# Reshaping a minibinder for a secreted Aequorivita protein

The surface this binder covers is a patch of helices, a short strand and the loops beside it, on a secreted protein from Aequorivita. The binder is a 70-residue miniprotein that brings helices and a strand of its own.

Target sequence: MKTIKTISFAFIIAFFSTSLAAQEFQVPQNVTLQNESDFKNYESDVVNAVTWLENTPVNQQSAKRKEVNTFLLQWMTGTPTISIDLGEFQTGLTADNPDLLVMYLAGWSKFAIENPAEKDNKLMCNLAAVKSVLNLYSNNLGKGISKNKKIEKLLKMDESKLQAYVQKEIK

Starting binder: ERLRDRRDERDERERDRERERFRLRRIRIRGAKTPRVLVRQFYQFFDDPDDDPELDELRWNIIERISRQQ

Modelled complex:
């Protein structure tokens, strides 16, 4: 009981942190990702990079956003510690908006890093990724992100309905 | 020379198994259409690779990994 509530509370705090203020982030230089310890050493940089993506308009600082996305994609596609599922549910949400594809992977990764006991909990990881996508979409719609009917459907759902929907879609 | 060639083949096999283990633990692709859709979405992300050769190398690595999961 208390453990479940603690995990849920940390999840909520993480979302509030991303809405307070844009954090300064500098992409690490000379990144080497050859073994498991290398990936672990960059986890805090990954969380900070994801937070920067969440808080920075997609149509601003395009050169830095490319640099941040490059670092994140190198880490997220190579990491041995996180397994991310991509299927028609995810690609349907990210269609025509590449920033949302990166954000899905980023939201999953940040949640798994911040909640290591839940890294193999597919429902919670997908739900965190979906929420990250919905937030970026809402903040950037018409300002670098195009309308997506599947996302609009999800935005009408409350938390319990969204969770049930995600559970059904990832099976 | 023959012994060196056998040692090199063994080392290459071991490196291949390590790369395969990394690939299997990071992104799992579900559905027959998903690889093609993901390649398209990642290609849109790298739409101007001439501006950044490092992004072009990353594009190739990601697309190769996606394609090998089929």
């Amino acid at each position: 009981m208390k453990t479940i509530k603690t995990i849920s509370f940390a999840f909520i705090i993480a979302f509030f942190s991303t809405s307070l203020a844009a954090q300064e982030f500098q992409v690490p230089q000379n990144v080497t990702l050859q073994n498991e310890s290398d990936f672990k050493n960059y986890e805090s940089d990954v969380v900070n990079a994801v937070t920067w993506l969440e808080n920075t308009p997609v149509n601003q600082q395009s050169a830095k956003r490319k640099e941040v996305n490059t670092f994140l994609l190198q880490w997220m596609t190579g990491t041995p510690t996180i397994s991310i599922d991509l299927g028609e549910f995810q690609t349907g949400l990210t269609a025509d908006n590449p920033d949302l594809l990166v954000m899905y992977l980023a939201g999953w990764s940040k949640f798994a890093i911040e909640n290591p006991a839940e890294k193999d909990n597919k429902l919670m990881c997908n739900l965190a990724a979906v929420k990250s996508v919905l937030n970026l979409y809402s903040n950037n719609l018409g300002k670098g992100i195009s309308k997506n009917k599947k996302i609009e459907k999800l935005l009408k759902m409350d938390e319990s309905k969204l969770q049930a929907y995600v559970q059904k879609e990832i099976k | 020379e023959r012994l060196r060639d056998r040692r090199d083949e063994r080392d290459e096999r071991e490196r291949d198994r390590e790369r395969e283990r990394f690939r299997l633990r990071r992104i799992r692709i579900r559905g027959a259409k998903t690889p093609r859709v993901l390649v398209r979405q990642f290609y849109q992300f790298f739409d101007d690779p001439d501006d950044d050769p490092e992004l072009d190398e990353l594009r190739w690595n990601i697309i190769e990994r996606i394609s090998r999961q089929q």

Every structure and effect here is a model's prediction, plausible but never measured. Each trial makes one or more swaps in the binder and is compared with the incumbent, the best design so far.

## Trial 1

What do T34K and F42L do to predicted binding? They weaken it. Both sit in the binder's second helix, where T34 rests on target G87 and F42 on target L73 and L101. The variant cannot be placed reliably, so either the longer, charged lysine or the lost aromatic ring could be responsible.

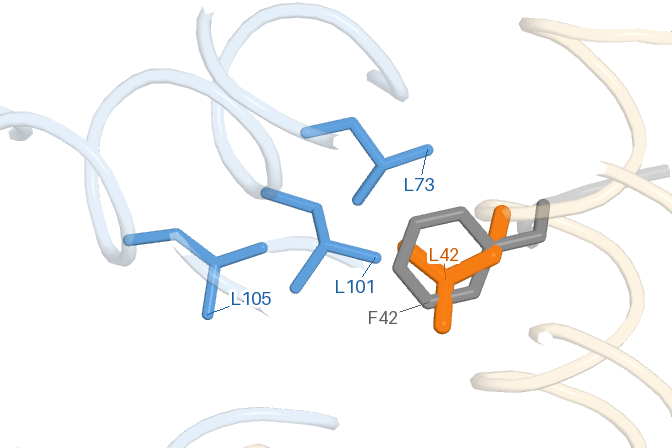
F42L beside target L73, L101 and L105, with the old side chain gray, the new one orange and target residues blue. Throughout, dashed lines are the polar contacts of just the one model drawn; some don't hold up in repeat predictions, and the text doesn't count them.

## Trial 2

How does predicted binding shift with T34Q alone? It shifts downward, leaving the binder's position uncertain. Target G87 has no side chain, so binder T34 lies against backbone, and a compact threonine may fit there better than a long glutamine.

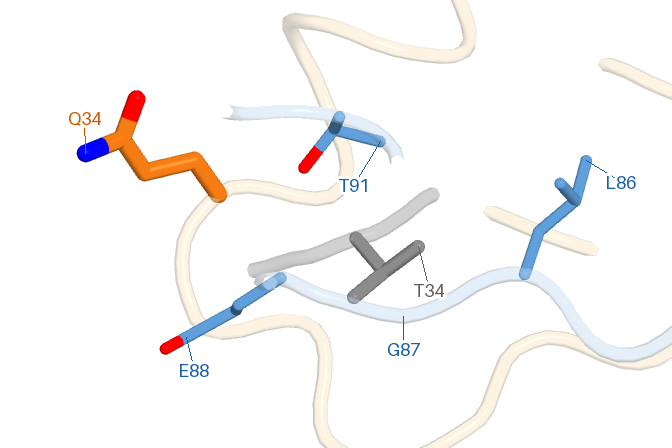
T34Q laid onto the earlier design's pose, near target L86, G87, E88 and T91.

## Trial 3

Is the R26V, L55A variant predicted to bind worse than the incumbent? No, they're comparable. In the loop before the binder's strand, valine keeps arginine's packing on target T77 and G78 and its backbone hydrogen bond to target I84, and adds target T79. In the third helix, alanine only grazes target T70, where leucine packs, while binder L58 picks up target L73. These small gains and losses may cancel, and the incumbent stays.

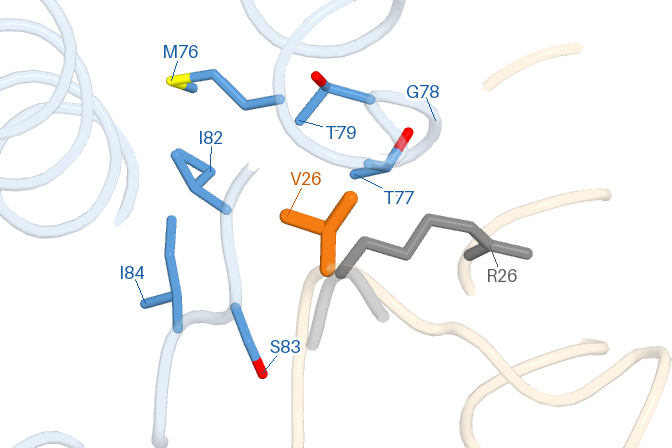
R26V beside the target stretch M76 to T79 and I82 to I84.

## Trial 4

Do F22A and R25K enhance predicted binding? No, they reduce it. Binder F22, in the first helix, only brushes target Q34, N35, E36 and G78, and binder R25, in the following loop, brushes target S83. Such light contacts do not explain the decline, or why the variant has no dependable pose.

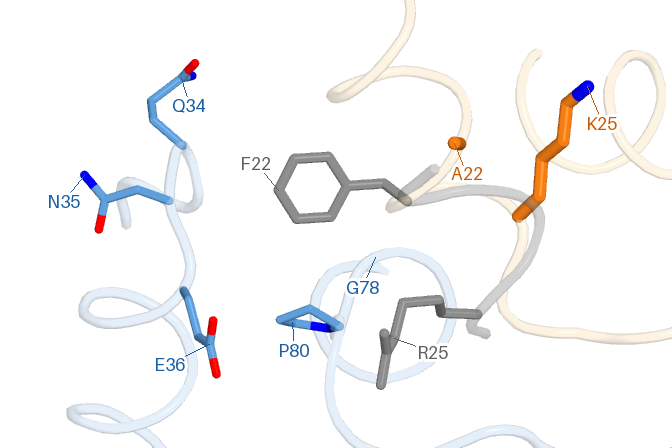
F22A and R25K, with target Q34, N35, E36, G78 and P80.

## Trial 5

Assume Y43D, F45L and N61T are introduced. Is binding predicted to drop? No, it's predicted to rise, and this variant becomes the incumbent.

Binder positions 43 and 61 make no lasting target contact before or after. At 45, in the second helix, leucine keeps the ring's packing on target P98 and V102 but gives up target N69 and L73. Binder Q44 now reaches target P98. A smaller hydrophobic group may seat the helix better, though none of the three swaps can be credited alone.

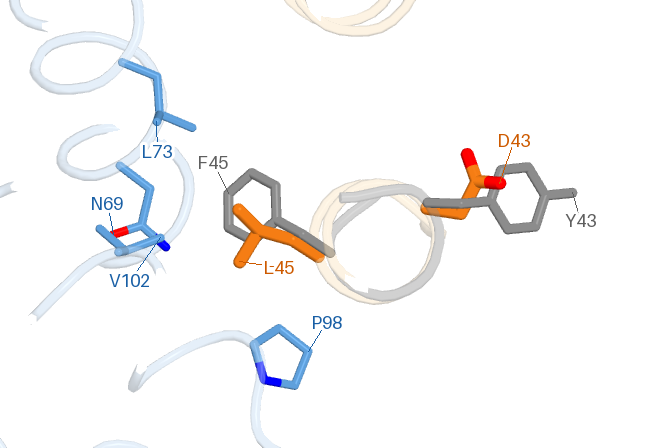
F45L and Y43D, with target N69, L73, P98 and V102.

## Trial 6

Do L38Q and F42Y leave the target more firmly bound in the model? No, far less firmly, and no convincing pose emerges. Binder L38 packs on target L86, T91 and L101, and binder F42 on target L73 and L101. Both swaps bring polar groups into this leucine-rich patch, where they would probably shed water without finding hydrogen-bond partners.

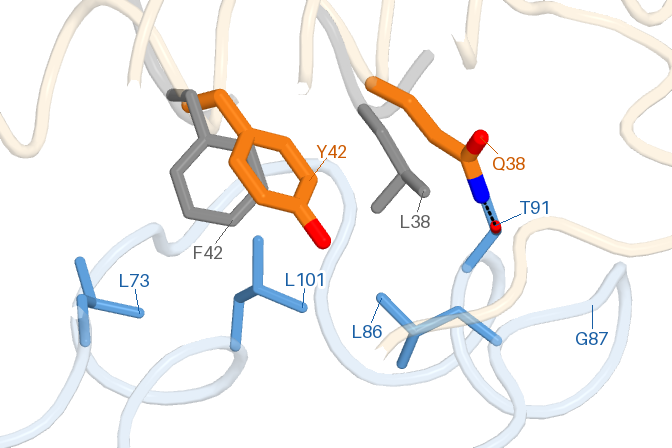
L38Q and F42Y among target L73, L86, G87, T91 and L101.

## Trial 7

What does R65M do to predicted binding? It strengthens it, and the swap is carried forward. In the incumbent, this third-helix arginine only skims target T77, and methionine makes no consistent contact here. Elsewhere, binder R28 loses both its salt bridge to target D85 and its closeness to the like-charged target K122. Removing positive charge may help, but the contacts offer no clear explanation.

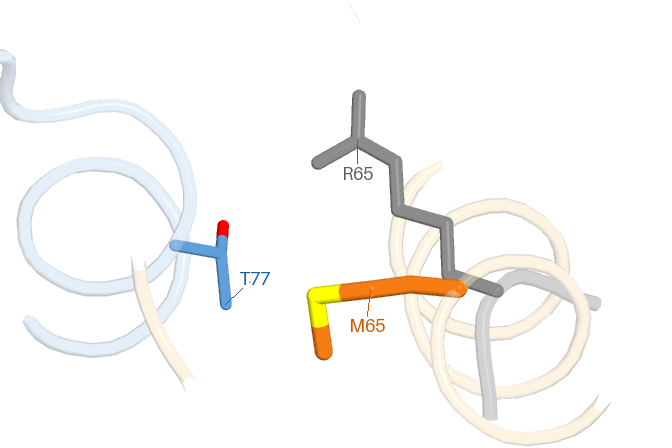
R65M next to target T77.

## Trial 8

Which way does predicted binding shift with R26Q and I29F? Downward. At binder position 26, glutamine keeps the hydrogen bonds to the backbone of target T79 and I84 but loses packing on target T77 and P80. In the binder's strand, phenylalanine packs on target L86, which isoleucine hardly reaches. Binder R28 again pairs with target D85 and nears target K122. The added packing does not make up for whatever is lost.

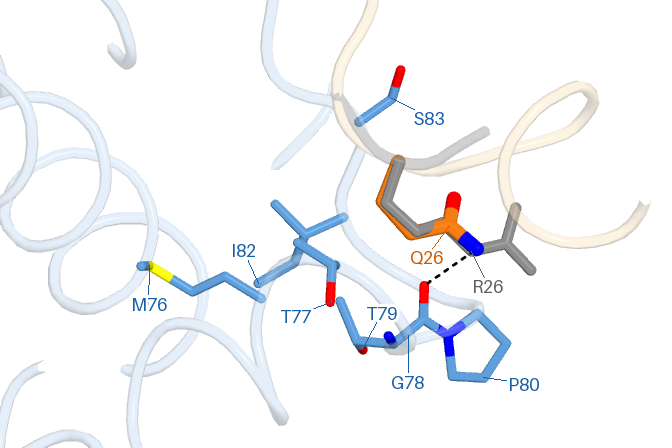
R26Q beside target M76 to P80, I82 and S83.

## Trial 9

Is the R26L, F42W, D48P variant predicted to be worse than the incumbent? Yes, far worse, with no trustworthy pose. Leucine cannot make side-chain hydrogen bonds to the target loop around T79. Tryptophan may be too bulky against target L73 and L101. Proline removes the salt bridge from binder D48 to target K66 and constrains a binder loop. Any of these could contribute.

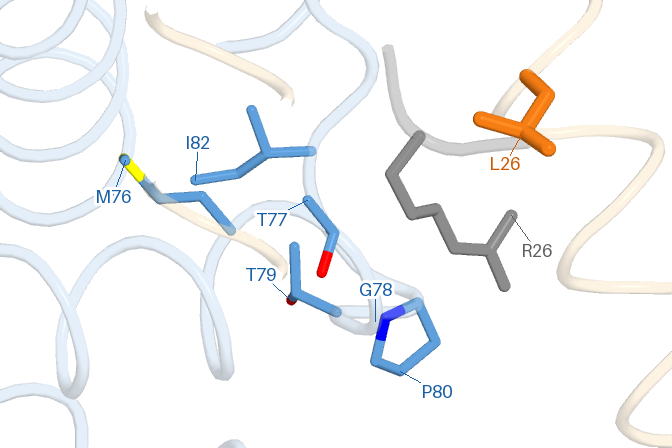
R26L laid onto the earlier design's pose, near target M76 to P80 and I82.

## Trial 10

Do R26L, I29M and L45V enhance predicted binding? No, they reduce it sharply, and the complex is too uncertain to read. Binder I29 has little contact with target L86 to lose. Valine at binder position 45 may be too short for target P98 and V102, and it suits helices less well than leucine. R26L also appears in the previous trial, but neither isolates it.

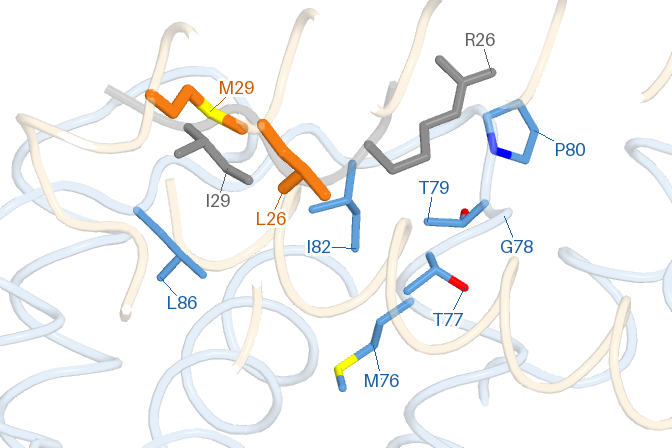
R26L and I29M laid onto the earlier design's pose, with target M76 to P80, I82 and L86.

## Trial 11

Suppose L55R and L58V go in. Is binding predicted to drop? No, it's predicted to rise a great deal, making this the new incumbent.

Both lie in the binder's third helix. Arginine keeps leucine's packing on target K66 and trades packing on target T70 for a hydrogen bond. Its long stem and polar tip plausibly suit this polar edge. The smaller valine still contacts target T70, L73 and Q74. The gain belongs to the pair, and comes even though binder R26 lets go of target T79 and binder Q41 stops packing on target T94.

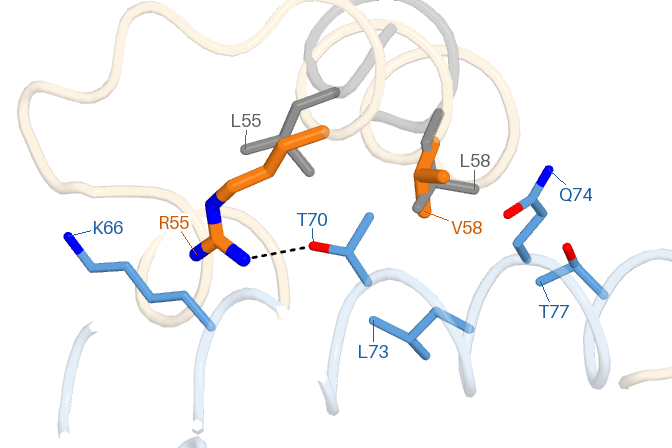
L58V and L55R against target K66, T70, L73, Q74 and T77.

## Trial 12

Does I27Q leave the target more firmly bound in the model? No, much less firmly, and the binder finds no reliable position. From the binder's strand, I27 packs on target T77, L86 and L105. This lone swap suggests that the isoleucine is a hydrophobic anchor, in a spot that a polar amide suits poorly.

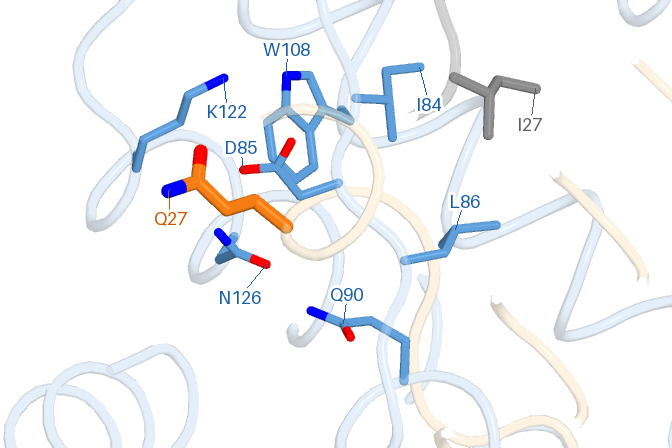
I27Q laid onto the earlier design's pose, with target I84, D85, L86, Q90, W108, K122 and N126.

## Trial 13

What do R26N and I27V do to predicted binding? They weaken it. Asparagine adds hydrogen bonds to the backbone of target M76 and T77 and packs on target G78 and T79, while binder I62 gains target T77. Valine holds target T77 and L86 but no longer reaches target L105. A shortened anchor is a plausible cause, though the asparagine may share the blame.

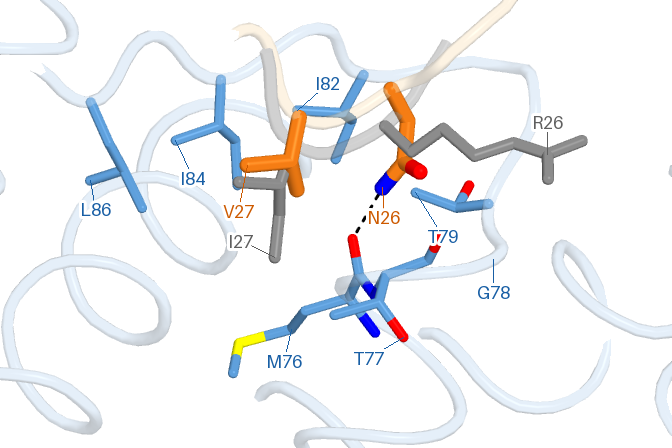
R26N and I27V, with target M76 to T79, I82, I84 and L86.

## Trial 14

Does predicted binding shift with R26A? Not appreciably, so the incumbent stands. Alanine preserves the packing on target T77 and the backbone hydrogen bond to target I84. Binder R25 gains a backbone hydrogen bond to target S83, and binder I62 packs on target T77. Binder position 26 seems to contribute mainly through its backbone, with little need for a long, charged side chain.

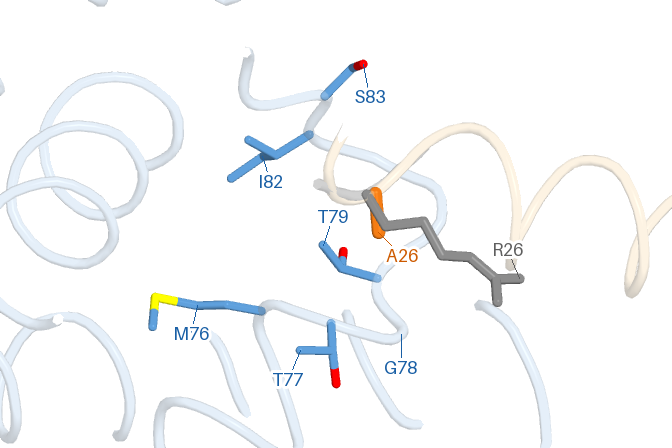
R26A beside target M76 to T79, I82 and S83.

## Trial 15

Is the R26Q, F42Y, E54F variant predicted to bind worse than the incumbent? Yes, much worse, and its pose is unresolved. Binder R26 appears dispensable, though glutamine need not be as harmless as alanine. Binder E54, in the third helix, only grazes target T70 and Q74, a polar setting for a phenyl ring. F42Y again brings a hydroxyl near target L101, making it a suspect, although it is never tried alone.

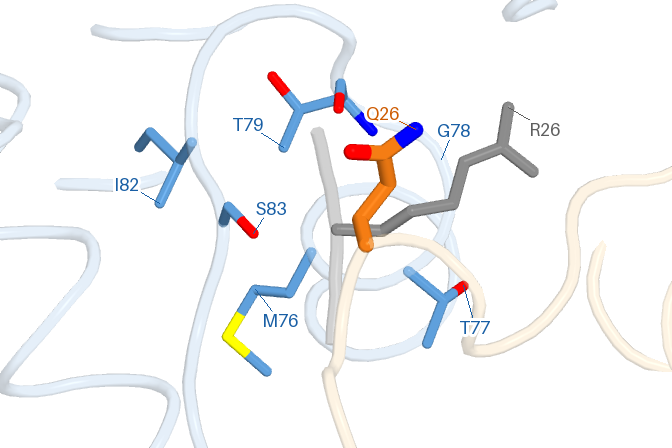
R26Q with target M76 to T79, I82 and S83.

## Trial 16

Do R30K, Q41S and F42L enhance predicted binding? No, they reduce it. In the binder's strand, lysine retains the salt bridge to target D85 and the backbone hydrogen bond to target L86. In the second helix, the shorter serine loses glutamine's hydrogen bonds to target T91 and T94, and leucine loses the ring's hold on target L101. Neighboring contacts rearrange, and binder R55 loses its hydrogen bond to target T70. The two helix swaps look the likelier causes.

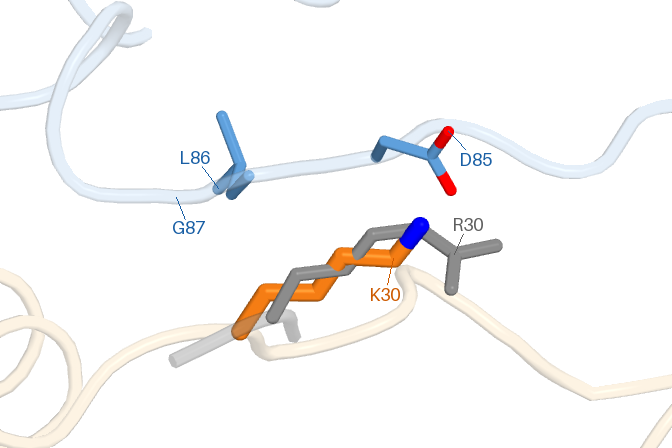
R30K beside target D85, L86 and G87.

## What this target wants

The best design is the incumbent from trial 11, carrying Y43D, F45L, L55R, L58V, N61T and R65M. It is predicted to bind far better than the start, and its interface is modelled with confidence.

Final binder: ERLRDRRDERDERERDRERERFRLRRIRIRGAKTPRVLVRQFDQLFDDPDDDPERDEVRWTIIEMISRQQ

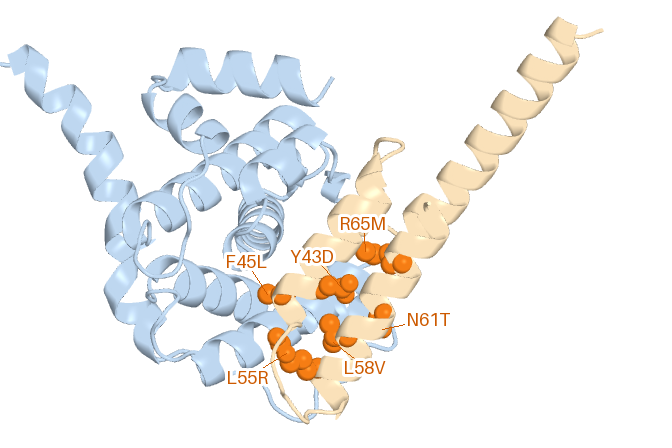
The final complex, with the target pale blue, the binder pale orange and side chains that differ from the start as orange spheres.

The predictions favor a binder whose backbone at positions 26, 28 and 30 pairs with target I84 and L86, with a positive side chain at 30 facing target D85. Beside that pairing, they favor a hydrophobic core: binder I27 reaching target L86 and L105, L38 on target L86, F42 on target L101, and L45 on target P98 and V102. Binder F46, V58 and I62 cover target L73, and in this final model binder M65 rests on target T77.

Around the rim, the favored design has a compact T34 against target G87, Q41 hydrogen bonding to target T91 and T94, D48 paired with target K66, and R55 bonding to target T70. Binder position 26 tolerates alanine, and extra contacts there do not guarantee a gain.

The predictions argue most directly against glutamine at binder positions 27 and 34. With less certainty, since these swaps come in groups, they also discourage a polar residue at 38, shortening 27, 41 or 45 from the final design, and replacing the phenylalanine at 42.